Designing a nanobody against a helical surface of MmcQ

The site on the bacterial protein MmcQ poses a mixed chemical problem: exposed leucines lie among glutamates on its helices. A binder has to cover the nonpolar side chains while leaving the carboxylates either in water or paired with hydrogen-bond donors.

Target sequence: MDKTALFTWLDQRFSTKPEYLFKKHPEYAVFRHLKNKKWYALYMEVYPSVFNIDKQETWPILNVKLNPELIELLRLQPGYYPAYHMNKNYWLSIHLTAITLEELIPLIEESYYLTMEKRKK

Starting nanobody sequence: EVQLVESGGGLVQPGGSLTLSCAASGFTVSEFIAAWYRQAPGKKRELVAGVMFDGDPVYMDSVKGRFTISRDNAKNSVYLQMNSLRAEDTAVYYCAAFPLIPFHLTYWGQGTLVTVSS

Modelled complex:
């Protein structure tokens, strides 16, 4: 999945713009709710060595928040890794080149839902 | 309305086999990621196996080669074939479904007990 296409989709779907909060990593982009300011996604460019994979090029990574049981299941597949920089029980790192937009959209939607302000049900 | 109902648990000797079934109603099983989890006494619930919406199975290392997960879309059901059972496989087994549209509900069955004992 292309970075520009992803950011355009997030803007169209959730009206959220990337926030660049990391001086040492100007390419890292935070996506947060307008109301409660919680992060629902973090875009990074990282060397795969952070996942114990020996490759010389950076990978475009999106961190999303998911149900812990679903994380446990998804990370058994190529393209899904224990979250870099976030709680590995509640966040998942997704290699954007390895999955389709069709596969990615439901995961982002879930992350957005899980991080939104909710009344008790 | 939406239900997952497990069946097929029971008492079996080490080395034996069982087939667990998970019948879905109120939704189409092929539109979900489906999985089996298990919880042994005093332990956390753990993943056993899953089937992705494209039909690809995934397995935890502890069951690889012994268990087979499958989906039957005509019967709206998910199965776990368990072979070469060991005492450490004793647990309550739960079927789960993860809807990806709309995507904030996880559905669980009531569980079915598997006891592996001589």
């Amino acid at each position: 999945m292309d970075k520009t296409a992803l950011f355009t989709w997030l803007d169209q779907r959730f009206s959220t713009k990337p926030e660049y909060l990391f001086k040492k990593h100007p390419e890292y982009a935070v996506f947060r709710h307008l109301k409660n300011k919680k992060w629902y996604a973090l875009y990074m460019e990282v060397y795969p060595s952070v996942f114990n994979i020996d490759k010389q090029e950076t990978w475009p990574i999106l961190n999303v928040k998911l149900n812990p049981e679903l994380i446990e299941l998804l990370r058994l597949q190529p393209g899904y890794y224990p979250a870099y920089h976030m709680n590995k029980n509640y966040w998942l790192s997704i290699h954007l080149t390895a999955i389709t937009l069709e596969e990615l959209i439901p995961l982002i939607e879930e992350s957005y839902y899980l991080t939104m302000e909710k009344r008790k049900k | 309305e939406v239900q997952l109902v497990e069946s097929g648990g029971g008492l079996v000797q080490p080395g034996g086999s069982l087939t667990l079934s998970c019948a879905a109603s109120g939704f189409t099983v092929s539109e979900f990621i489906a999985a089996w989890y298990r919880q042994a006494p005093g332990k956390k619930r753990e993943l056993v196996a899953g089937v992705m919406f494209d039909g690809d199975p995934v397995y935890m290392d502890s069951v690889k080669g012994r268990f087979t997960i499958s989906r039957d879309n005509a019967k709206n059901s998910v199965y776990l074939q368990m072979n070469s059972l060991r005492a450490e496989d004793t647990a309550v087994y739960y079927c789960a479904a993860f809807p990806l549209i709309p995507f904030h509900l996880t559905y669980w069955g009531q569980g079915t007990l598997v006891t592996v004992s001589s």

All structures and outcomes here are computational predictions, judged at the interface, and none is measured. Numbering is sequential along each chain and follows no antibody scheme. Every substitution is made in the binder and compared with the parent, the best design so far.

1. The predicted effect of Phe53→Tyr on binding is neutral. This CDR2 phenylalanine only grazes target Glu103, and tyrosine finds no lasting partner. Small gains elsewhere, including a hydrogen bond from binder His104 to target Glu110, bring no clear benefit, so the parent stays.

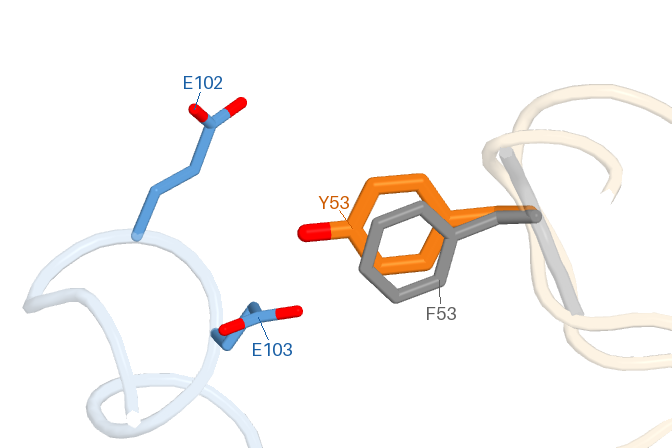
Phe53→Tyr near target Glu102 and Glu103, with the old side chain gray, the new one orange and target residues blue. In every panel, a dashed line is a polar contact in that particular model; the description keeps to bonds found in a majority of the models.

2. For binding to the target, Ala35→Val is predicted to be very harmful. The CDR1 alanine lightly touches target Leu73, while the variant cannot be placed reliably and is dropped. A branched side chain may not fit here, though no dependable structure shows this.

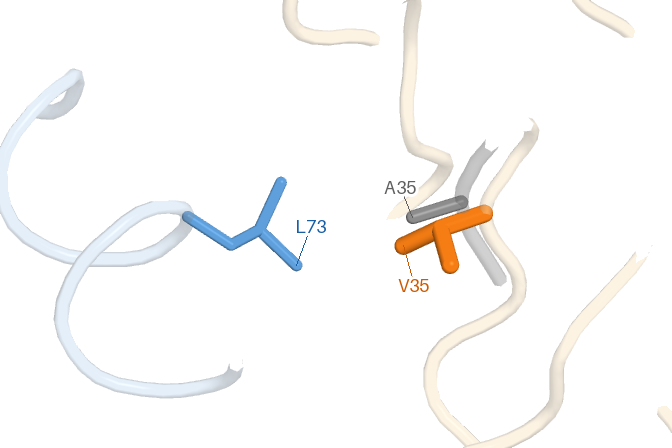
Ala35→Val beside target Leu73.

3. Phe98→Leu is favorable for predicted binding. In CDR3, leucine keeps the ring's contacts with target Glu69, Leu70 and Leu73, while binder Ala35 now rests against target Leu73 and binder Met52 reaches target Leu74. The smaller side chain may let the surfaces settle closer. This variant becomes the parent.

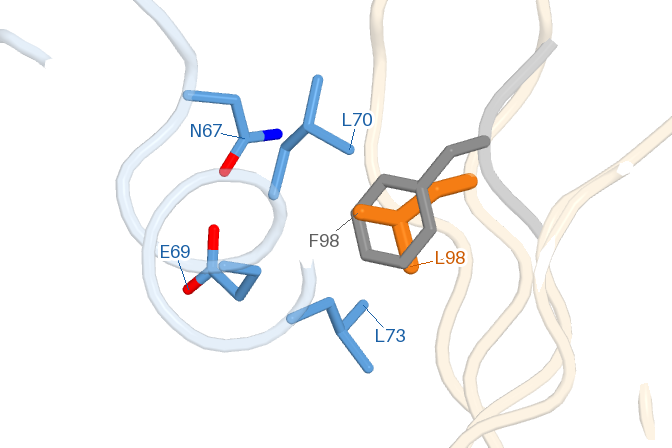
Phe98→Leu among target Asn67, Glu69, Leu70 and Leu73.

4. Leu100→His makes no real difference to modelled complex formation. Either CDR3 side chain lies against target Pro106. Elsewhere, some packing is exchanged and the backbone hydrogen bond from binder His104 to target Glu110 disappears, without evident net cost. Leucine stays.

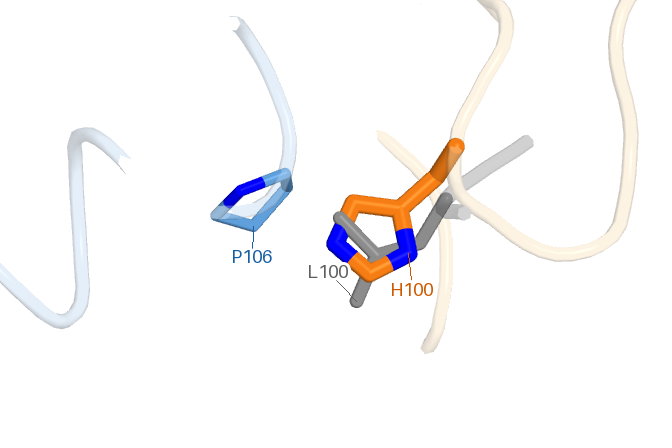
Leu100→His beside target Pro106.

5. The computed effect of His104→Tyr on binding is negative. The CDR3 histidine bonds through its backbone to target Glu110, whereas tyrosine holds no stable contact. New packing of binder Leu100 on target Leu70 and Leu107 does not appear to compensate, and the parent stands.

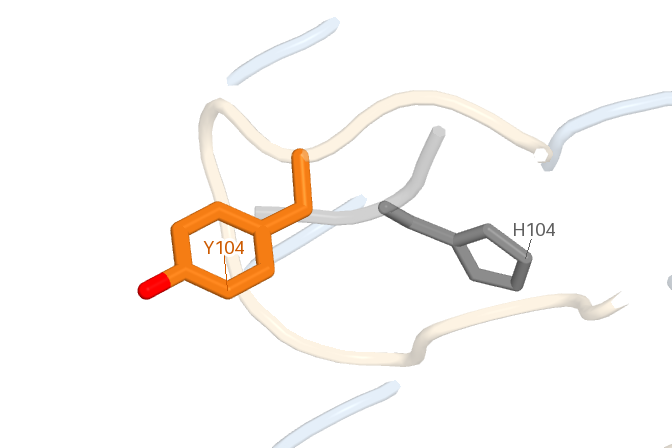
His104→Tyr, with the old binder laid onto the new pose.

6. His104→Leu is expected to harm binding. Leucine also loses the bond to target Glu110 and gains no partner, so it is not kept. Because trial 4 loses that bond harmlessly, the cost more likely lies in position 104 disengaging altogether.

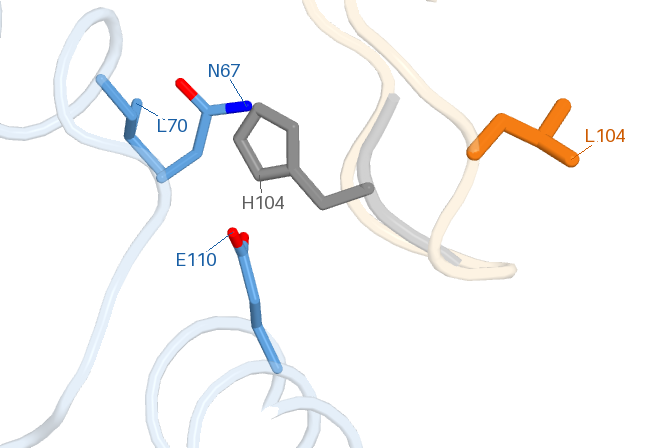
His104→Leu with target Asn67, Leu70 and Glu110.

7. Together, Phe53→Leu, Pro102→Tyr and Leu105→Arg are favorable for predicted binding. None of the new residues holds a target contact, and the old ones made only glancing contacts at most. Elsewhere, binder Val58, Pro99 and Leu100 gain packing on target Leu73, Asn67 and Leu107, respectively, while the contacts gained in trial 3 and the backbone bond of binder His104 lapse. The benefit may be indirect, through loop shape, and cannot be assigned to one substitution. All three carry forward.

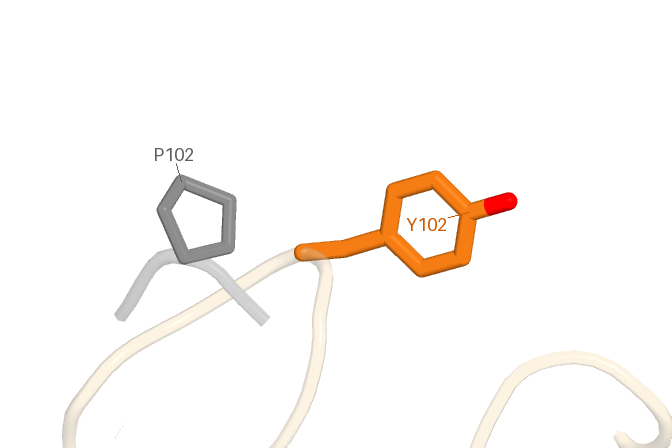
Pro102→Tyr, with the old binder laid onto the new pose.

8. On this parent, His104→Tyr brings a loss in modelled complex formation. Histidine now hydrogen-bonds to target Glu110 and lies against both it and target Tyr113; tyrosine keeps only the packing on Glu110. The compact imidazole seems better shaped to serve both neighbors, and it stays.

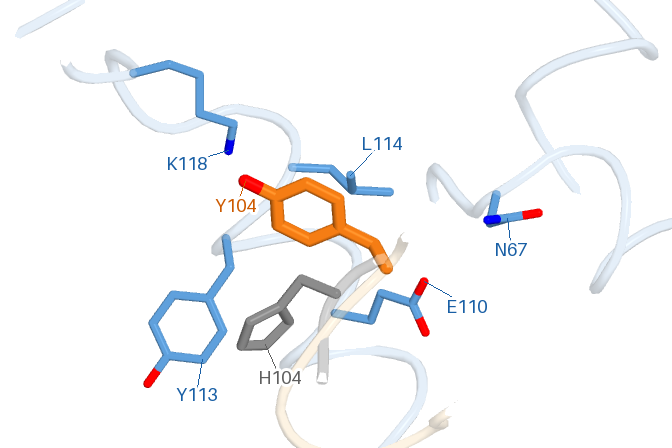
His104→Tyr with target Asn67, Glu110, Tyr113, Leu114 and Lys118.

9. The effect of Phe32→Asn on computed binding is neutral. Neither CDR1 residue engages the target steadily, which probably explains the tolerance for so different a side chain. Binder His104 loses its packing on target Glu110, and the parent is unchanged.

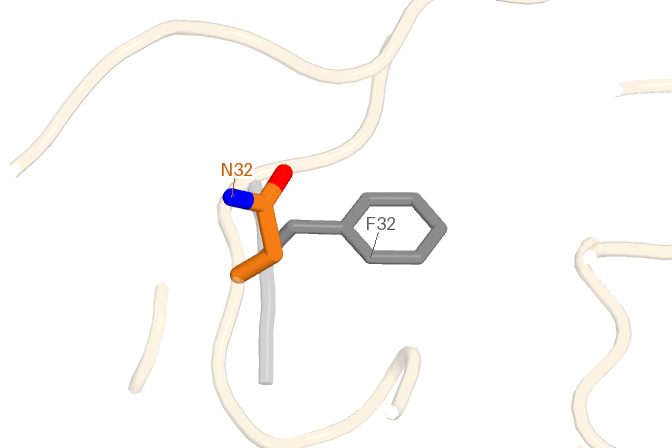
Phe32→Asn in the binder.

10. For binding to the target, Ile33→Val, Val58→Ile and Phe103→Ile are jointly predicted to be beneficial. Binder Val33 sits against target Leu70, which isoleucine only brushed. Binder Ile58 keeps valine's contacts with target Leu73, Leu76 and Gln77, and position 103 still just skims target Glu110. Binder Leu100 adds target Leu70, and the backbone of binder Ile101 bonds to Glu110. Meanwhile, binder Met52 trades target Leu73 and Gln77 for Leu74, and binder Tyr37 loses its bond to the backbone of target Glu69. Better coverage of Leu70 may contribute, but no substitution is tested alone. The trio enters the parent.

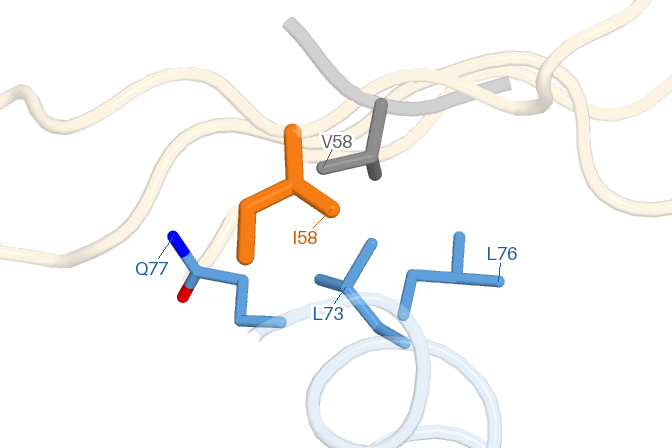
Val58→Ile beside target Leu73, Leu76 and Gln77.

11. His104→Tyr, made in this new background, is unfavorable for predicted binding. The hydrogen bond to target Glu110 and the packing on target Tyr113 both vanish with nothing in return. Histidine is retained.

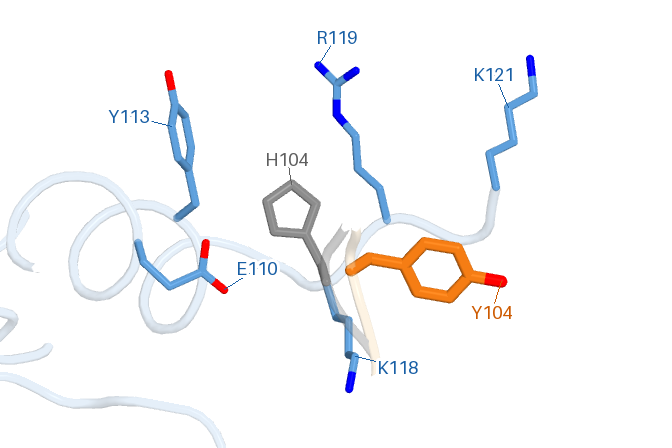
His104→Tyr with target Glu110, Tyr113, Lys118, Arg119 and Lys121.

12. Combining Ile101→Pro, Ile103→Val and His104→Leu gives a large loss in modelled complex formation. Proline, which has no backbone NH to donate, keeps target Pro106 but loses target Glu109 and the bond to Glu110. Leucine keeps target Tyr113 but cannot replace histidine's hydrogen bond. Binder Val103 gains target Asn67 and a backbone bond to Glu110, yet binder Leu100 leaves target Pro106 and Leu107. CDR3 appears to sit less well overall; the blame cannot be divided, and the set is dropped.

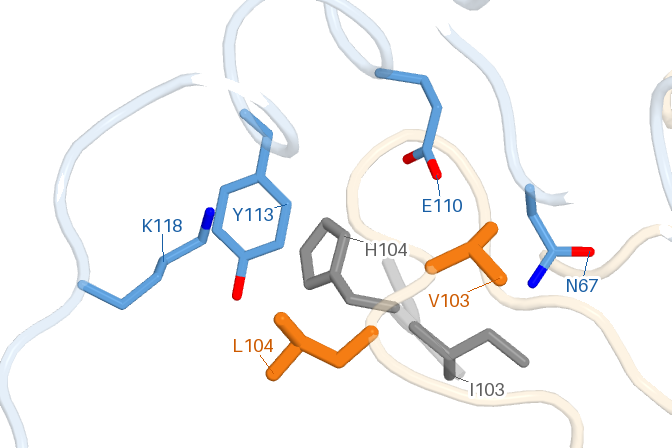
His104→Leu and Ile103→Val with target Asn67, Glu110, Tyr113 and Lys118.

13. The predicted effect of Ile103→Ala on binding is strongly negative. Both residues scarcely reach target Glu110, and target Leu70 merely exchanges binder Leu100 for Leu98. These contacts do not explain so large a loss, though bulk here may support the loop. Isoleucine stays.

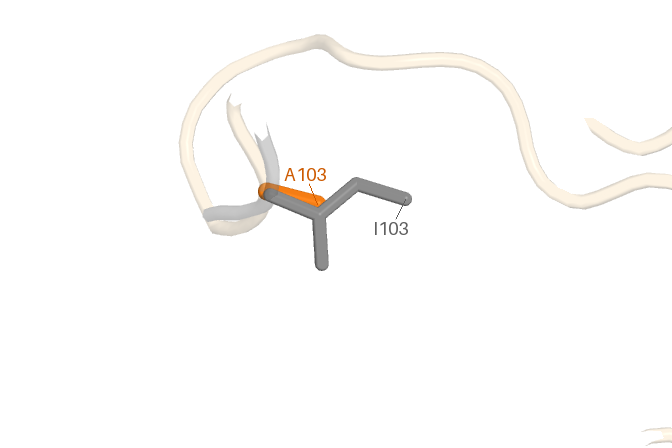
Ile103→Ala in the binder.

14. Gly50→Phe is expected to do severe harm to binding. The CDR2 glycine only just meets target Leu73, while the ring presses on Leu73 and Gln77. However, binder Ile58 loses target Leu73 and Leu76, and binder Leu47 loses target Glu72. The ring probably wedges the surfaces apart, and it is not kept.

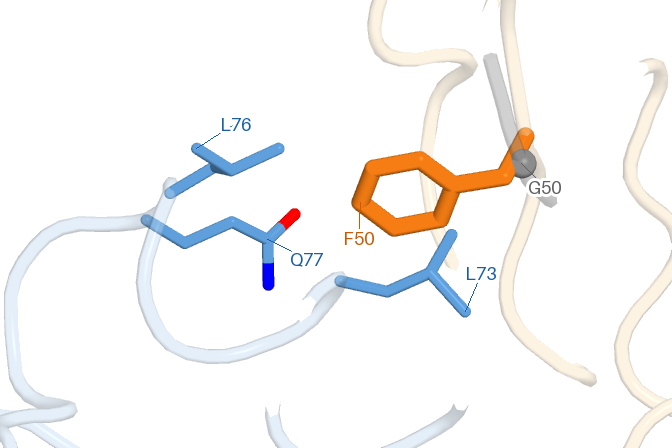
Gly50→Phe beside target Leu73, Leu76 and Gln77.

15. Leu100→Gly is highly unfavorable for computed binding. Leucine by now spans target Leu70, Pro106, Leu107 and Glu110, whereas glycine only brushes Glu110, and the backbone bond of binder Ile101 also goes. Removing the side chain likely uncovers a nonpolar patch and loosens the loop. The histidine tolerated in trial 4 still supplied bulk, in a parent where this position packed only on Pro106. Leucine stays.

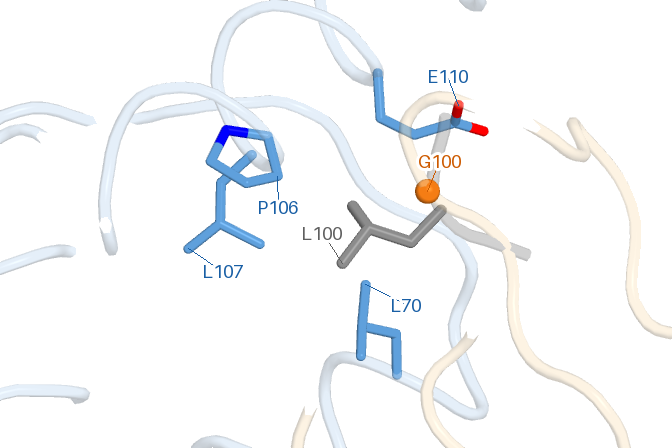
Leu100→Gly among target Leu70, Pro106, Leu107 and Glu110.

16. Val33→Trp, Leu98→Arg and Pro99→Met together cause a large predicted loss in complex formation. The parent's residues contact target Leu70, Glu69 and Asn67, respectively, but the variant has no trustworthy bound arrangement and is dropped. Crowding by three larger side chains is plausible, although the cause cannot be isolated.

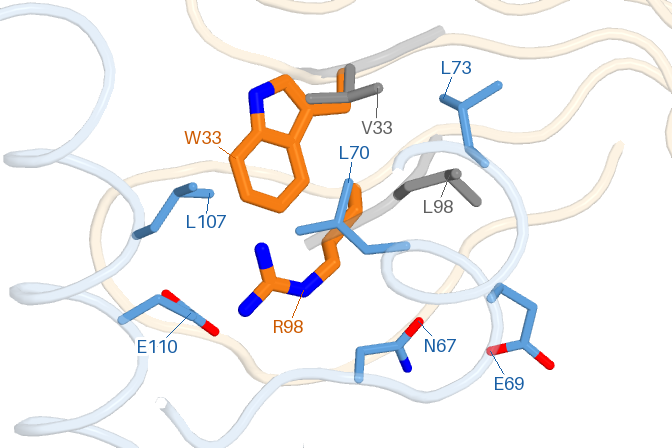
Leu98→Arg and Val33→Trp, laid onto the earlier design's pose, with target Asn67, Glu69, Leu70, Leu73, Leu107 and Glu110.

17. The joint effect of Asp56→Ser, Leu100→Asn and Thr106→Lys on predicted binding is strongly negative. Serine gives up a hydrogen bond to target Gln77, and asparagine reduces leucine's broad packing to a light touch on target Glu110. Lysine trades threonine's hydrogen bonds to target Asn67 and Glu69 for a salt bridge with Glu69. Trial 15 makes position 100 a suspect, but all three may contribute. The parent stands.

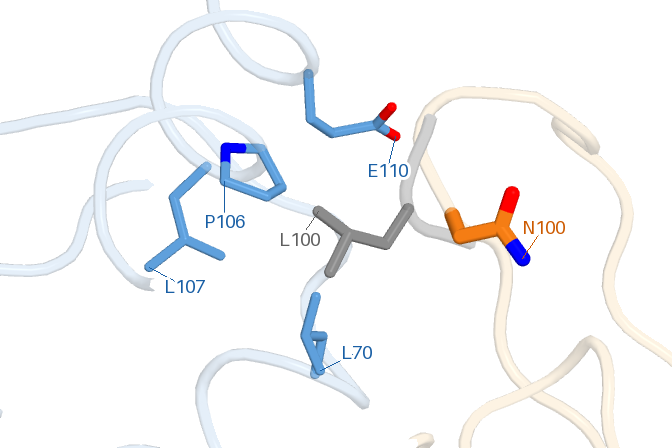
Leu100→Asn among target Leu70, Pro106, Leu107 and Glu110.

The best design comes from trial 10 and is predicted to bind far better than the start, with a confidently modelled interface. It carries Ile33→Val, Phe53→Leu, Val58→Ile, Phe98→Leu, Pro102→Tyr, Phe103→Ile and Leu105→Arg.

Final sequence: EVQLVESGGGLVQPGGSLTLSCAASGFTVSEFVAAWYRQAPGKKRELVAGVMLDGDPIYMDSVKGRFTISRDNAKNSVYLQMNSLRAEDTAVYYCAALPLIYIHRTYWGQGTLVTVSS

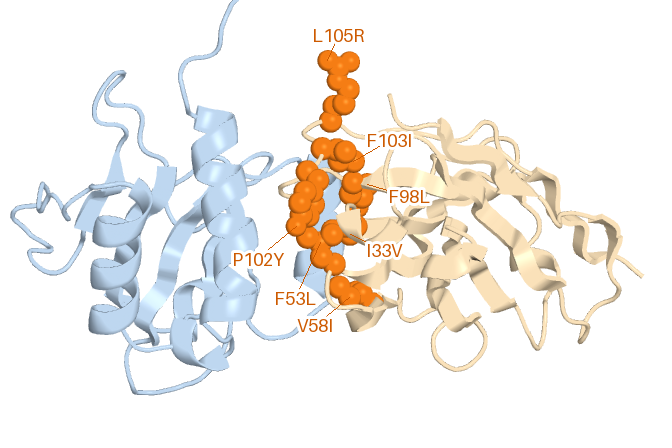
The whole final complex, with the target pale blue, the binder pale orange and side chains that differ from the start as orange spheres.

The predictions favor medium-sized nonpolar side chains over the target's leucines. Binder Val33, Leu47, Met52, Ile58 and Met60 together cover target Leu70, Leu73, Leu74 and Leu76. Binder Leu100 bridges target Leu70, Pro106 and Leu107, and at binder position 98, against target Glu69, leucine is preferred to phenylalanine.

Around this patch, they favor well-placed hydrogen bonds. Target Glu110 pairs with the backbone of binder Ile101 and with binder His104, which also rests on target Tyr113. Binder Thr106 bonds to target Asn67 and Glu69, and binder Asp56 to target Gln77, though neither is tested alone.

In the binder, the predictions argue against enlarging Ala35 or Gly50, stripping the side chain from Leu100 or Ile103, and replacing His104 with tyrosine or leucine. Positions 32 and 53 appear more tolerant. A new ring contact or salt bridge is not enough in these models when established packing is lost along with it.